Interviewer: Let's begin with the surface the binder covers. It belongs to an anti-sigma factor antagonist from a Planctomycetaceae bacterium, and the binder is a nanobody, a single antibody domain that reaches its target mainly through three loops. Here are both chains as they stand at the outset.
Target sequence: MSNESRITMQNEGDVLILEIQEPRISEGLVIEALSSELEIILQDSKYKKVLLDLHQVELMSSGMLSVLVRLYRELAERNGRFALCGVRPSVQKVFQITRLDQLFRIEPDVIYGISRLNK
Starting binder sequence: QVQLVESGGGLVQAGGSLRLSCAASGYTSSIYFMGWFRQAPGKEREGVAAMDLFGGKALYADSVKGRFTISRDKGKNTVYLQMDSLKPEDTATYYCAAGPLPGLAASYSQWGQGTQVTVSS

Predicted complex (target, then binder):
Amino acid sequence: MSNESRITMQNEGDVLILEIQEPRISEGLVIEALSSELEIILQDSKYKKVLLDLHQVELMSSGMLSVLVRLYRELAERNGRFALCGVRPSVQKVFQITRLDQLFRIEPDVIYGISRLNK
Amino acid sequence: QVQLVESGGGLVQAGGSLRLSCAASGYTSSIYFMGWFRQAPGKEREGVAAMDLFGGKALYADSVKGRFTISRDKGKNTVYLQMDSLKPEDTATYYCAAGPLPGLAASYSQWGQGTQVTVSS
């Protein structure tokens, strides 16, 4: 029952790293579960630098992009920073089609993502 | 519901400029972006520019970067598209749109009726 978590949390300094464990984010139930888990994690307003690691994600539908825009806005409202990393080529197209690659901080991996959030 | 009214279209020579306006009335909680699409005869409607209504970030299609500028009056529900260095290829009907995501026509829930822009060579 309690092993339904789809997100692994780690802290590196003041950066919260959230690794998405779902390889395929295309179904409404998966998107809703991820959205709910992210909302619970970010209830704590102390998290102001958040890196979302997508390296395990192989497929992502446009439905998940609305969740990401909400995260972006929530971090901006608390004067924080939000970045993504590990976006596979198969997923990159959905960001390009929506032009969200021009909105989000997207870095190759966790190391670059942490560096981007600390600048 | 949000209603969108475009203005500012017209005929202009290549190299010229036009400024489009889109006035929005009403509001819904699902509207995070406003932007512009265009459609030339025989072509699919394509995204041109969009603006994140919260953070003010502007997003552009590659074909218009450096030539078009989207802006808004934060105190008013109006977005603008300044179109400079116009080319005959920019000839199209330009539509204002609003919705939860930029870029894809399907992600926009509200549309204006369009304004014609014609660029002569």
What does that surface look like?

Designer: Most of it is helical. One stretch of the target offers Leu65, Ser66, Val69, Arg70, Tyr72, Arg73, Leu75 and Ala76; another offers Ile97, Thr98, Leu100, Gln102 and Leu103. Gly80, Arg81 and Arg99 lie close by. So the binder meets greasy patches interrupted by positive charge and a few polar groups. Residues are numbered sequentially along each chain, not by an antibody scheme. Every structure here, and every gain, loss or lack of change, is a computed estimate, not a measurement.

Interviewer: Then the first mutant, with the starting design as the reference. What's the predicted binding verdict on Lys57 to Thr in the second loop, together with Pro100 to Thr in the third?

Designer: Favorable: the model expects stronger binding, so both edits carry forward into the reference. Lys57 packs against the target's Leu103, and Thr57 still does. Pro100 has no steady contact, while Thr100 just grazes Val69. A small side chain with a methyl group may suit greasy Leu103 better than a charged one, but the two edits aren't separated.

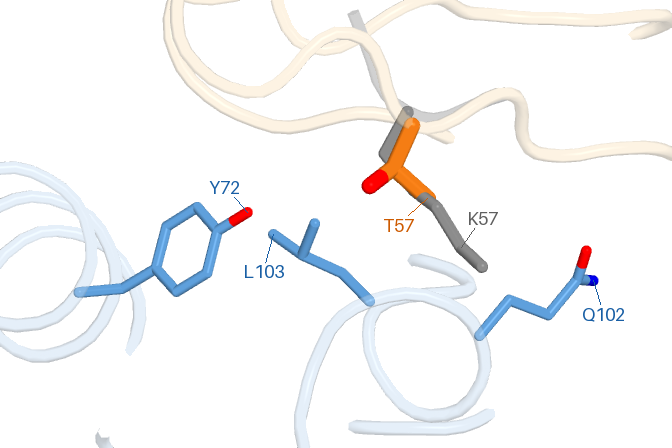
Lys57 to Thr in close-up, with the old side chain in gray, the new one in orange and the target's Tyr72, Gln102 and Leu103 in blue. These views use one predicted model apiece and draw its polar contacts as dashes; a bond that most other predictions lack is treated as absent in the text.

Interviewer: If we introduced Ser29 to Asn in the first loop and Gly103 to Tyr in the third, should we expect the binder to improve?

Designer: No, a steep decline is predicted, and the reference stays as it is. Ser29 lightly touches the target's Arg73, and Gly103 sits lightly against Ile97, Thr98 and Arg99. The model can't place either replacement with confidence, so its new contacts are unknown. Tyrosine is far bulkier than glycine, and a close-fitting spot may have no room for it.

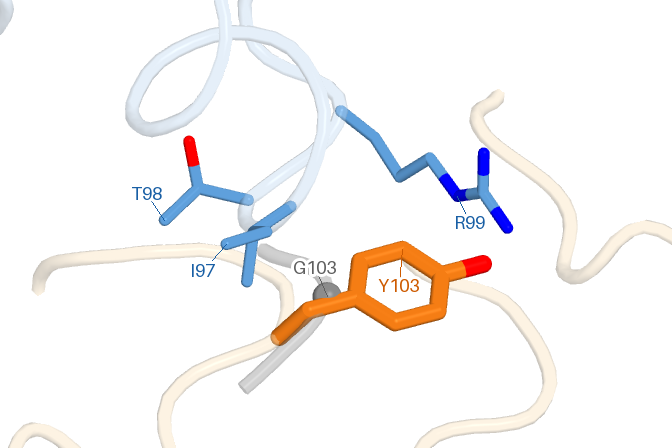
Gly103 to Tyr, beside the target's Ile97, Thr98 and Arg99.

Interviewer: Tell me if Gly55 to Ile, in the second loop, and Leu104 to Thr, in the third, compromise binding.

Designer: Yes, binding is badly compromised in the prediction, and neither edit is kept. Gly55 makes only slight contact with the target's Tyr72, whereas Leu104 packs against Thr98. Neither new side chain settles into a trustworthy position. Threonine is smaller and more polar than leucine, so lost greasy contact is a plausible cause, though the isoleucine could be at fault too.

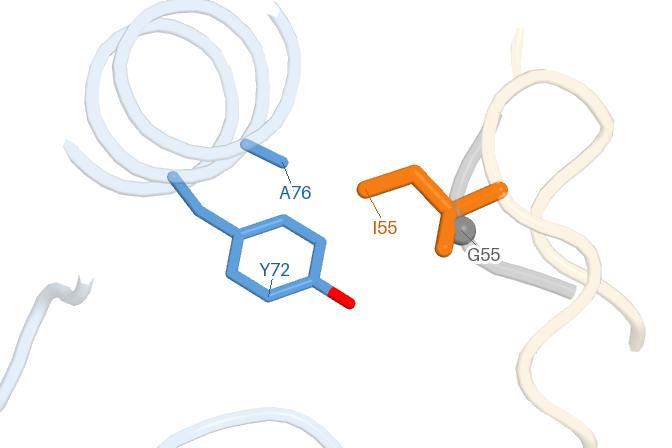
Gly55 to Ile, near the target's Tyr72 and Ala76.

Interviewer: Suppose Phe54 to Tyr, in the second loop, and Leu104 to Tyr were introduced into the binder. What would happen to its binding?

Designer: It would probably weaken, according to the model, so the reference is unchanged. Phe54 lies against the target's Arg73 and Leu104 against Thr98, but the mutant's placement of both tyrosines is unreliable. Each edit adds a polar hydroxyl, and at 104 an aromatic ring as well. Either could disturb the packing; this pair can't say which.

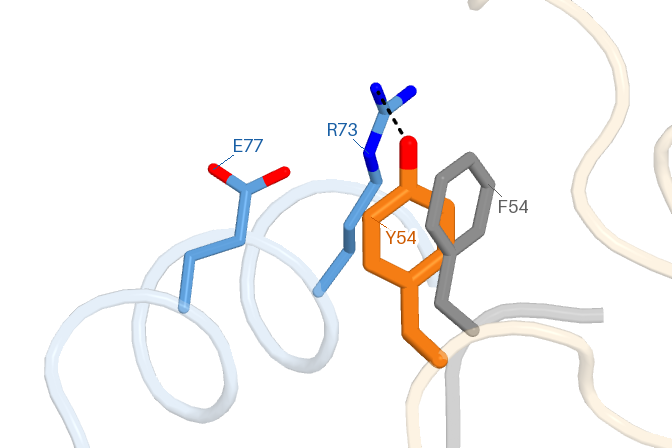
Phe54 to Tyr, with the target's Arg73 and Glu77.

Interviewer: Does the mutant with Ser29 to Arg and Phe33 to Ile, both in the first loop, weaken or strengthen the association of the binder with the target?

Designer: It weakens it, by a wide margin in the prediction, and both edits are dropped. Ser29 touches Arg73 on the target, and Phe33 packs on Val69 and Leu103. Where the new side chains go is uncertain. Arginine would bring positive charge towards a positive residue, and isoleucine gives up an aromatic ring; either may contribute.

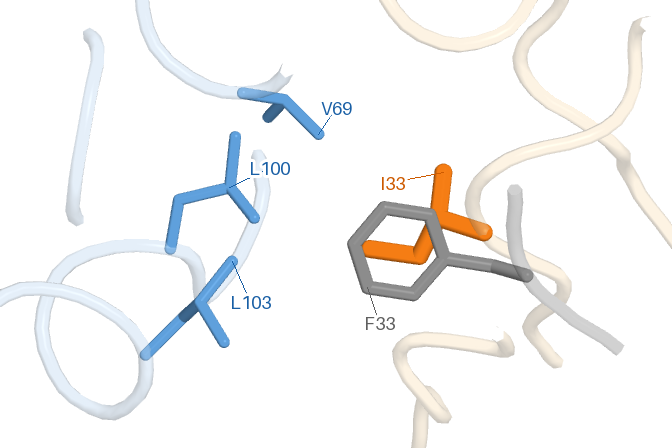
Phe33 to Ile, facing the target's Val69, Leu100 and Leu103.

Interviewer: Two third-loop edits next: what's the predicted binding verdict on Thr100 to Arg with Gly103 to Thr?

Designer: Unfavorable: much weaker binding is expected, and the reference holds. Thr100 only brushes the target's Val69, while Gly103 makes light contact with Ile97, Thr98 and Arg99. The modelled positions of Arg100 and Thr103 are too doubtful to interpret. Still, a charged chain is a poor match for greasy Val69, and any side chain at 103 takes up space that glycine leaves free.

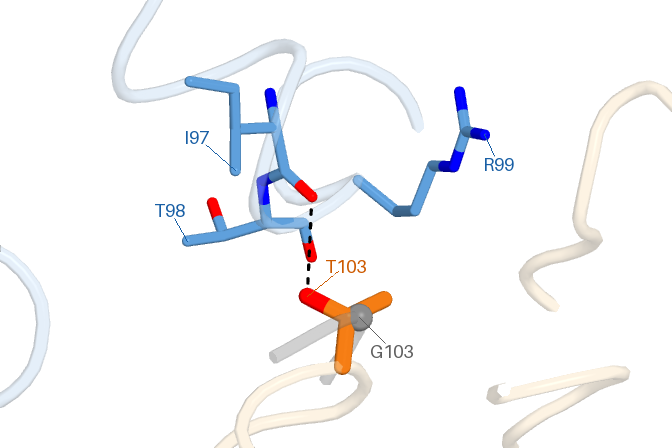
Gly103 to Thr, with the target's Ile97, Thr98 and Arg99.

Interviewer: If we introduced Phe54 to Glu and Leu59 to Thr, both in the second loop, should we expect the binder to improve?

Designer: No, expect a decline, at least by the model's reckoning; neither edit carries forward. Phe54 packs on the target's Arg73, and Leu59 on Gln102. Glutamate's negative charge might look attractive beside an arginine, yet it replaces a broad greasy ring, and threonine also trims greasy surface at 59. That shared loss is a reasonable suspicion, but no dependable pose exists to test it.

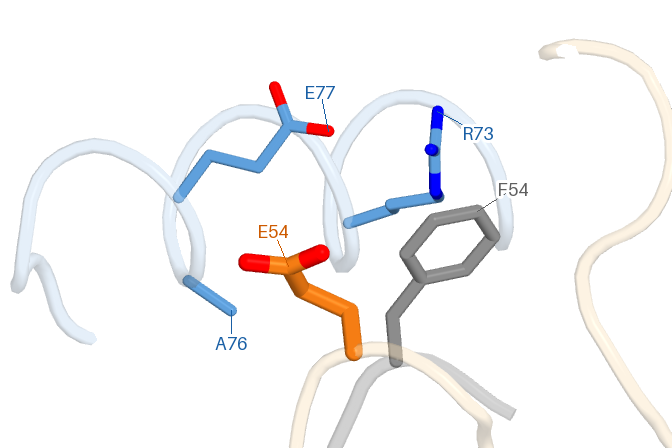
Phe54 to Glu, near the target's Arg73, Ala76 and Glu77.

Interviewer: Tell me if Asp52 to Gly and Phe54 to Leu, again in the second loop, compromise binding.

Designer: Yes, severely, the prediction says, so the reference keeps its aspartate and phenylalanine. Asp52 hydrogen-bonds to the target's Tyr72 and packs on Leu103; Phe54 packs on Arg73. Glycine has no side chain with which to replace that hydrogen bond, which probably matters. Leucine stays greasy but loses the ring, and its share of the damage can't be isolated. The mutant's own contacts remain unclear.

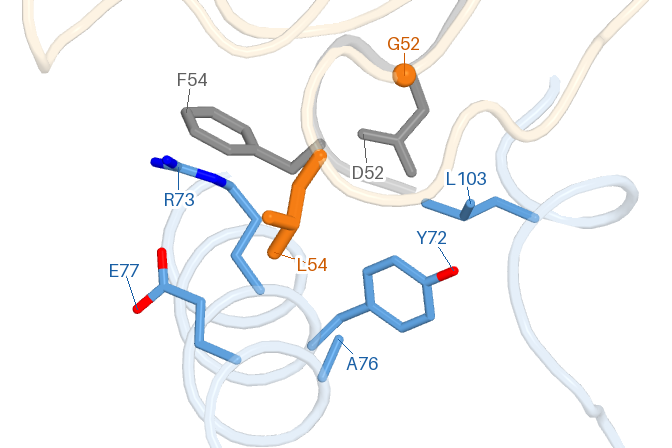
Asp52 to Gly and Phe54 to Leu, with the target's Tyr72, Arg73, Ala76, Glu77 and Leu103.

Interviewer: Suppose Phe33 to Tyr and Leu59 to Phe were introduced into the binder. What would happen to its binding?

Designer: It would likely weaken a great deal, by the model's estimate, and both edits are set aside. Phe33 packs on the target's Val69 and Leu103, and Leu59 on Gln102. The first edit puts a polar hydroxyl on a ring that faces greasy residues; the second swaps a compact chain for a bulky one. Either might upset the fit, and neither new side chain is placed convincingly.

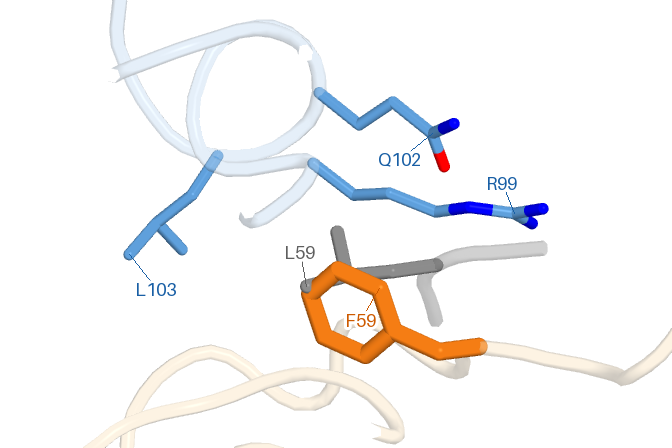
Leu59 to Phe, beside the target's Arg99, Gln102 and Leu103.

Interviewer: Does the mutant with Tyr32 to Glu, in the first loop, and Leu59 to Ala weaken or strengthen the association of the binder with the target?

Designer: It weakens it substantially in the prediction, leaving the reference as before. Tyr32 packs on the target's Val69 and Arg73, and Leu59 on Gln102. Glutamate loses the aromatic surface, and alanine is too short to cover what leucine covers. Both losses could count, but the model gives no firm position for either replacement.

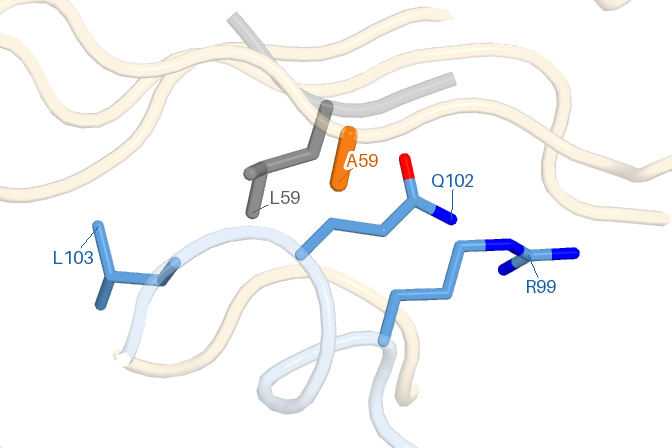
Leu59 to Ala, with the target's Arg99, Gln102 and Leu103.

Interviewer: What's the predicted binding verdict on Met34 to Ile, in the first loop, with Leu59 to Ile?

Designer: Favorable: stronger binding is expected, and both edits join the reference. Residue 34 has no steady target contact before or after. At 59, leucine packs on Gln102, while isoleucine packs on both Arg99 and Gln102. Gly103 also gains a backbone-to-backbone hydrogen bond with the target's Thr98. Isoleucine keeps the greasy character and size of leucine, so its wider contact is a likely help, though Met34 to Ile could contribute indirectly.

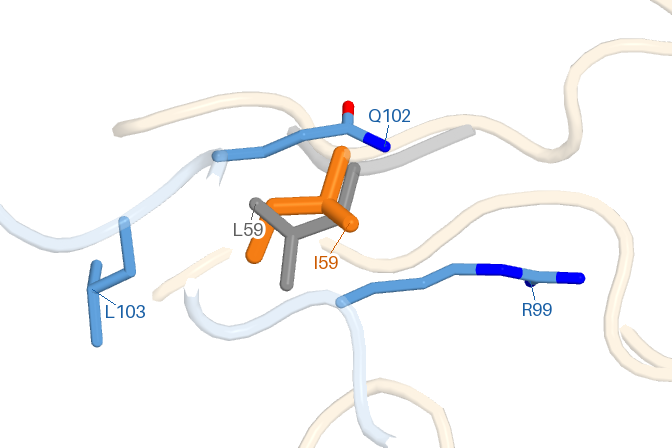
Leu59 to Ile, against the target's Arg99, Gln102 and Leu103.

Interviewer: If we introduced Ser29 to Asp and Ile31 to Thr, both in the first loop, should we expect the binder to improve?

Designer: Yes, improvement is expected from the model, and the reference takes on both edits. The backbone at 29 hydrogen-bonds to the target's Arg73 with either residue, and position 31 has no steady contact in either case. Ile59 now also packs on Leu103. Aspartate's negative charge near a positive arginine may help, but the contacts don't prove it, nor do they isolate either edit.

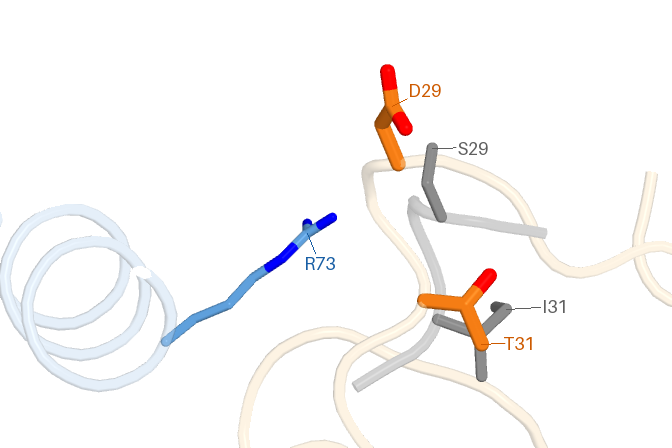
Ser29 to Asp and Ile31 to Thr, near the target's Arg73.

Interviewer: Tell me if Tyr32 to Phe and Gly55 to Arg compromise binding.

Designer: They don't; together they strengthen it in the prediction, and both are carried forward. Phe32 keeps the packing of Tyr32 on the target's Val69, Arg70 and Arg73, so the hydroxyl seems dispensable. Gly55 barely meets Tyr72, but Arg55 packs on Tyr72 and Ala76 and its side chain hydrogen-bonds to the backbone of Gly80. Phe54 picks up Tyr72 as well. The new contacts point towards Arg55 as a contributor, without isolating it.

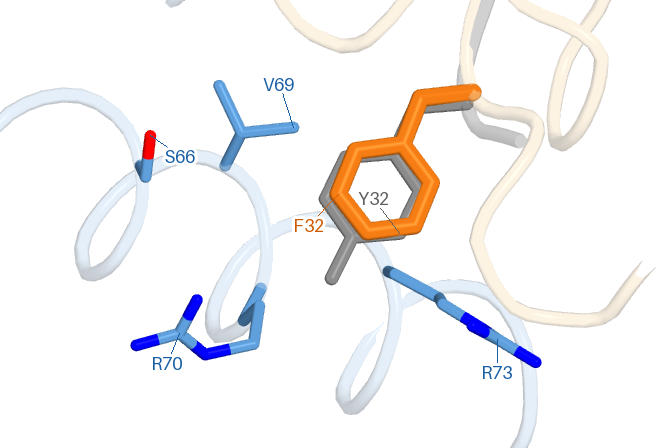
Tyr32 to Phe, with the target's Ser66, Val69, Arg70 and Arg73.

Interviewer: Suppose Phe54 to Trp and Thr57 to Tyr were introduced into the binder. What would happen to its binding?

Designer: It would probably weaken sharply, in the model's view, so neither edit is retained. Phe54 packs on the target's Tyr72 and Arg73; Trp54 keeps Arg73 and gains a hydrogen bond to Glu77, but loses Tyr72. Thr57 hydrogen-bonds to Tyr72 and packs on Leu103; Tyr57 keeps only the packing. Ile59 also loses Leu103. The added bulk may be displacing good contacts, and one new hydrogen bond doesn't appear to compensate.

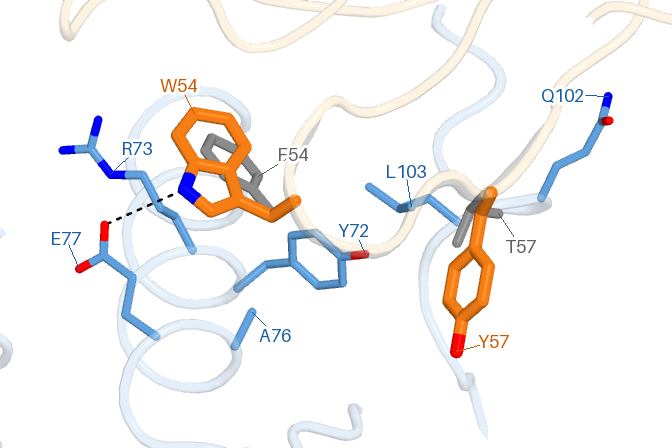
Phe54 to Trp and Thr57 to Tyr, with the target's Tyr72, Arg73, Ala76, Glu77, Gln102 and Leu103.

Interviewer: Does the mutant with Phe32 to Met and Thr57 to Ser weaken or strengthen the association of the binder with the target?

Designer: It weakens it, the model predicts, and the reference stands. Met32 still packs on the target's Val69, Arg70 and Arg73, though without an aromatic ring. Ser57 loses the hydrogen bond to Tyr72 and only skims Tyr72 and Leu103. Serine lacks threonine's methyl group, so poorer packing there is a sensible inference, but the methionine may share the blame.

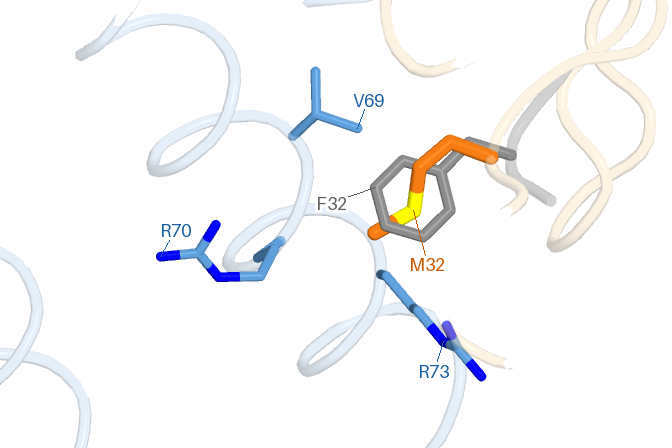
Phe32 to Met, against the target's Val69, Arg70 and Arg73.

Interviewer: What's the predicted binding verdict on Asp29 to Gln with Arg55 to Leu?

Designer: Unfavorable: far weaker binding is expected, and both edits are rejected. The backbone hydrogen bond from 29 to the target's Arg73 survives, although the negative charge is gone. Leu55 still packs on Tyr72 and Ala76, but it can't make the side-chain hydrogen bond to Gly80's backbone, and Phe54 loses Tyr72. Those losses probably matter; how much the glutamine adds is unresolved.

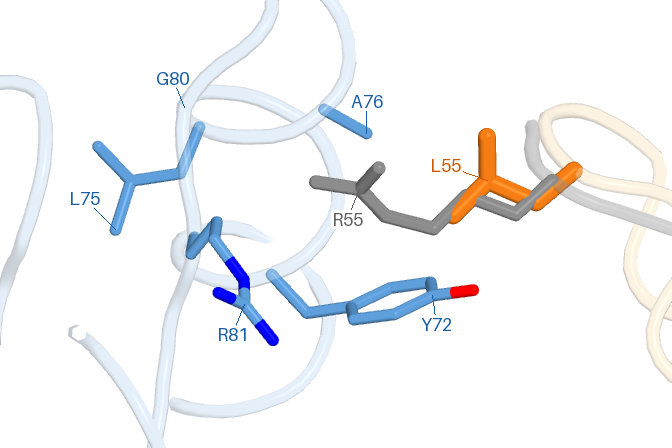
Arg55 to Leu, with the target's Tyr72, Leu75, Ala76, Gly80 and Arg81.

Interviewer: So which design ends up best?

Designer: The reference that came out of Tyr32 to Phe and Gly55 to Arg, which also holds all the edits kept before them. It is predicted to bind far better than the starting design, with a confidently modelled interface.
Best design sequence: QVQLVESGGGLVQAGGSLRLSCAASGYTDSTFFIGWFRQAPGKEREGVAAMDLFRGTAIYADSVKGRFTISRDKGKNTVYLQMDSLKPEDTATYYCAAGTLPGLAASYSQWGQGTQVTVSS

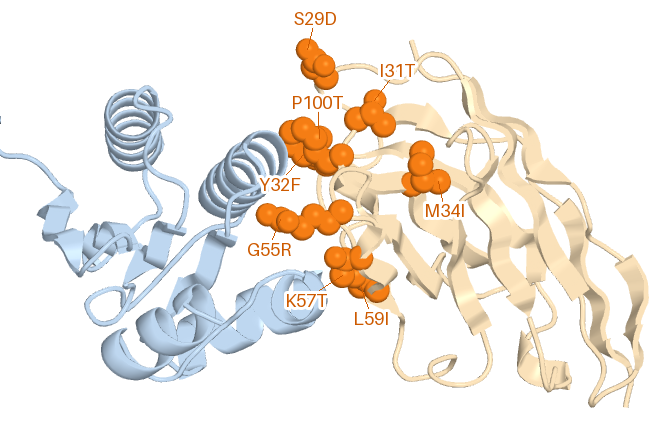
The whole complex, with the target in pale blue, the binder in pale orange and the side chains that differ from the start as orange spheres.

Interviewer: What, then, does this target want from a binder?

Designer: The predictions favor aromatic, greasy side chains at 32, 33 and 54, lying over Val69, Arg73 and their neighbors. At 32, phenylalanine serves at least as a workable stand-in for tyrosine. At 33 and 54, every replacement tried belongs to a losing mutant, always with a second edit.

In the second loop, they favor keeping Asp52 for its hydrogen bond to Tyr72, arginine at 55 to reach Gly80, threonine at 57 to serve both Tyr72 and Leu103, and isoleucine at 59 against Arg99, Gln102 and Leu103. Aspartate at 29 suits the positive surroundings, though its own benefit isn't isolated.

In the third loop, they favor leaving Gly103 without a side chain and keeping Leu104 greasy. Leu101 and Pro102, which pack on Leu65 and Leu100, are never varied, so their importance is only suggested by contact.

What to avoid, on this evidence, is positive charge at 29 or 100, bulk at 57 or 103, and trimming or enlarging the side chain at 59. These remain cautions, since all the edits come in pairs. An extra hydrogen bond is also no guarantee of a gain if it costs packing elsewhere.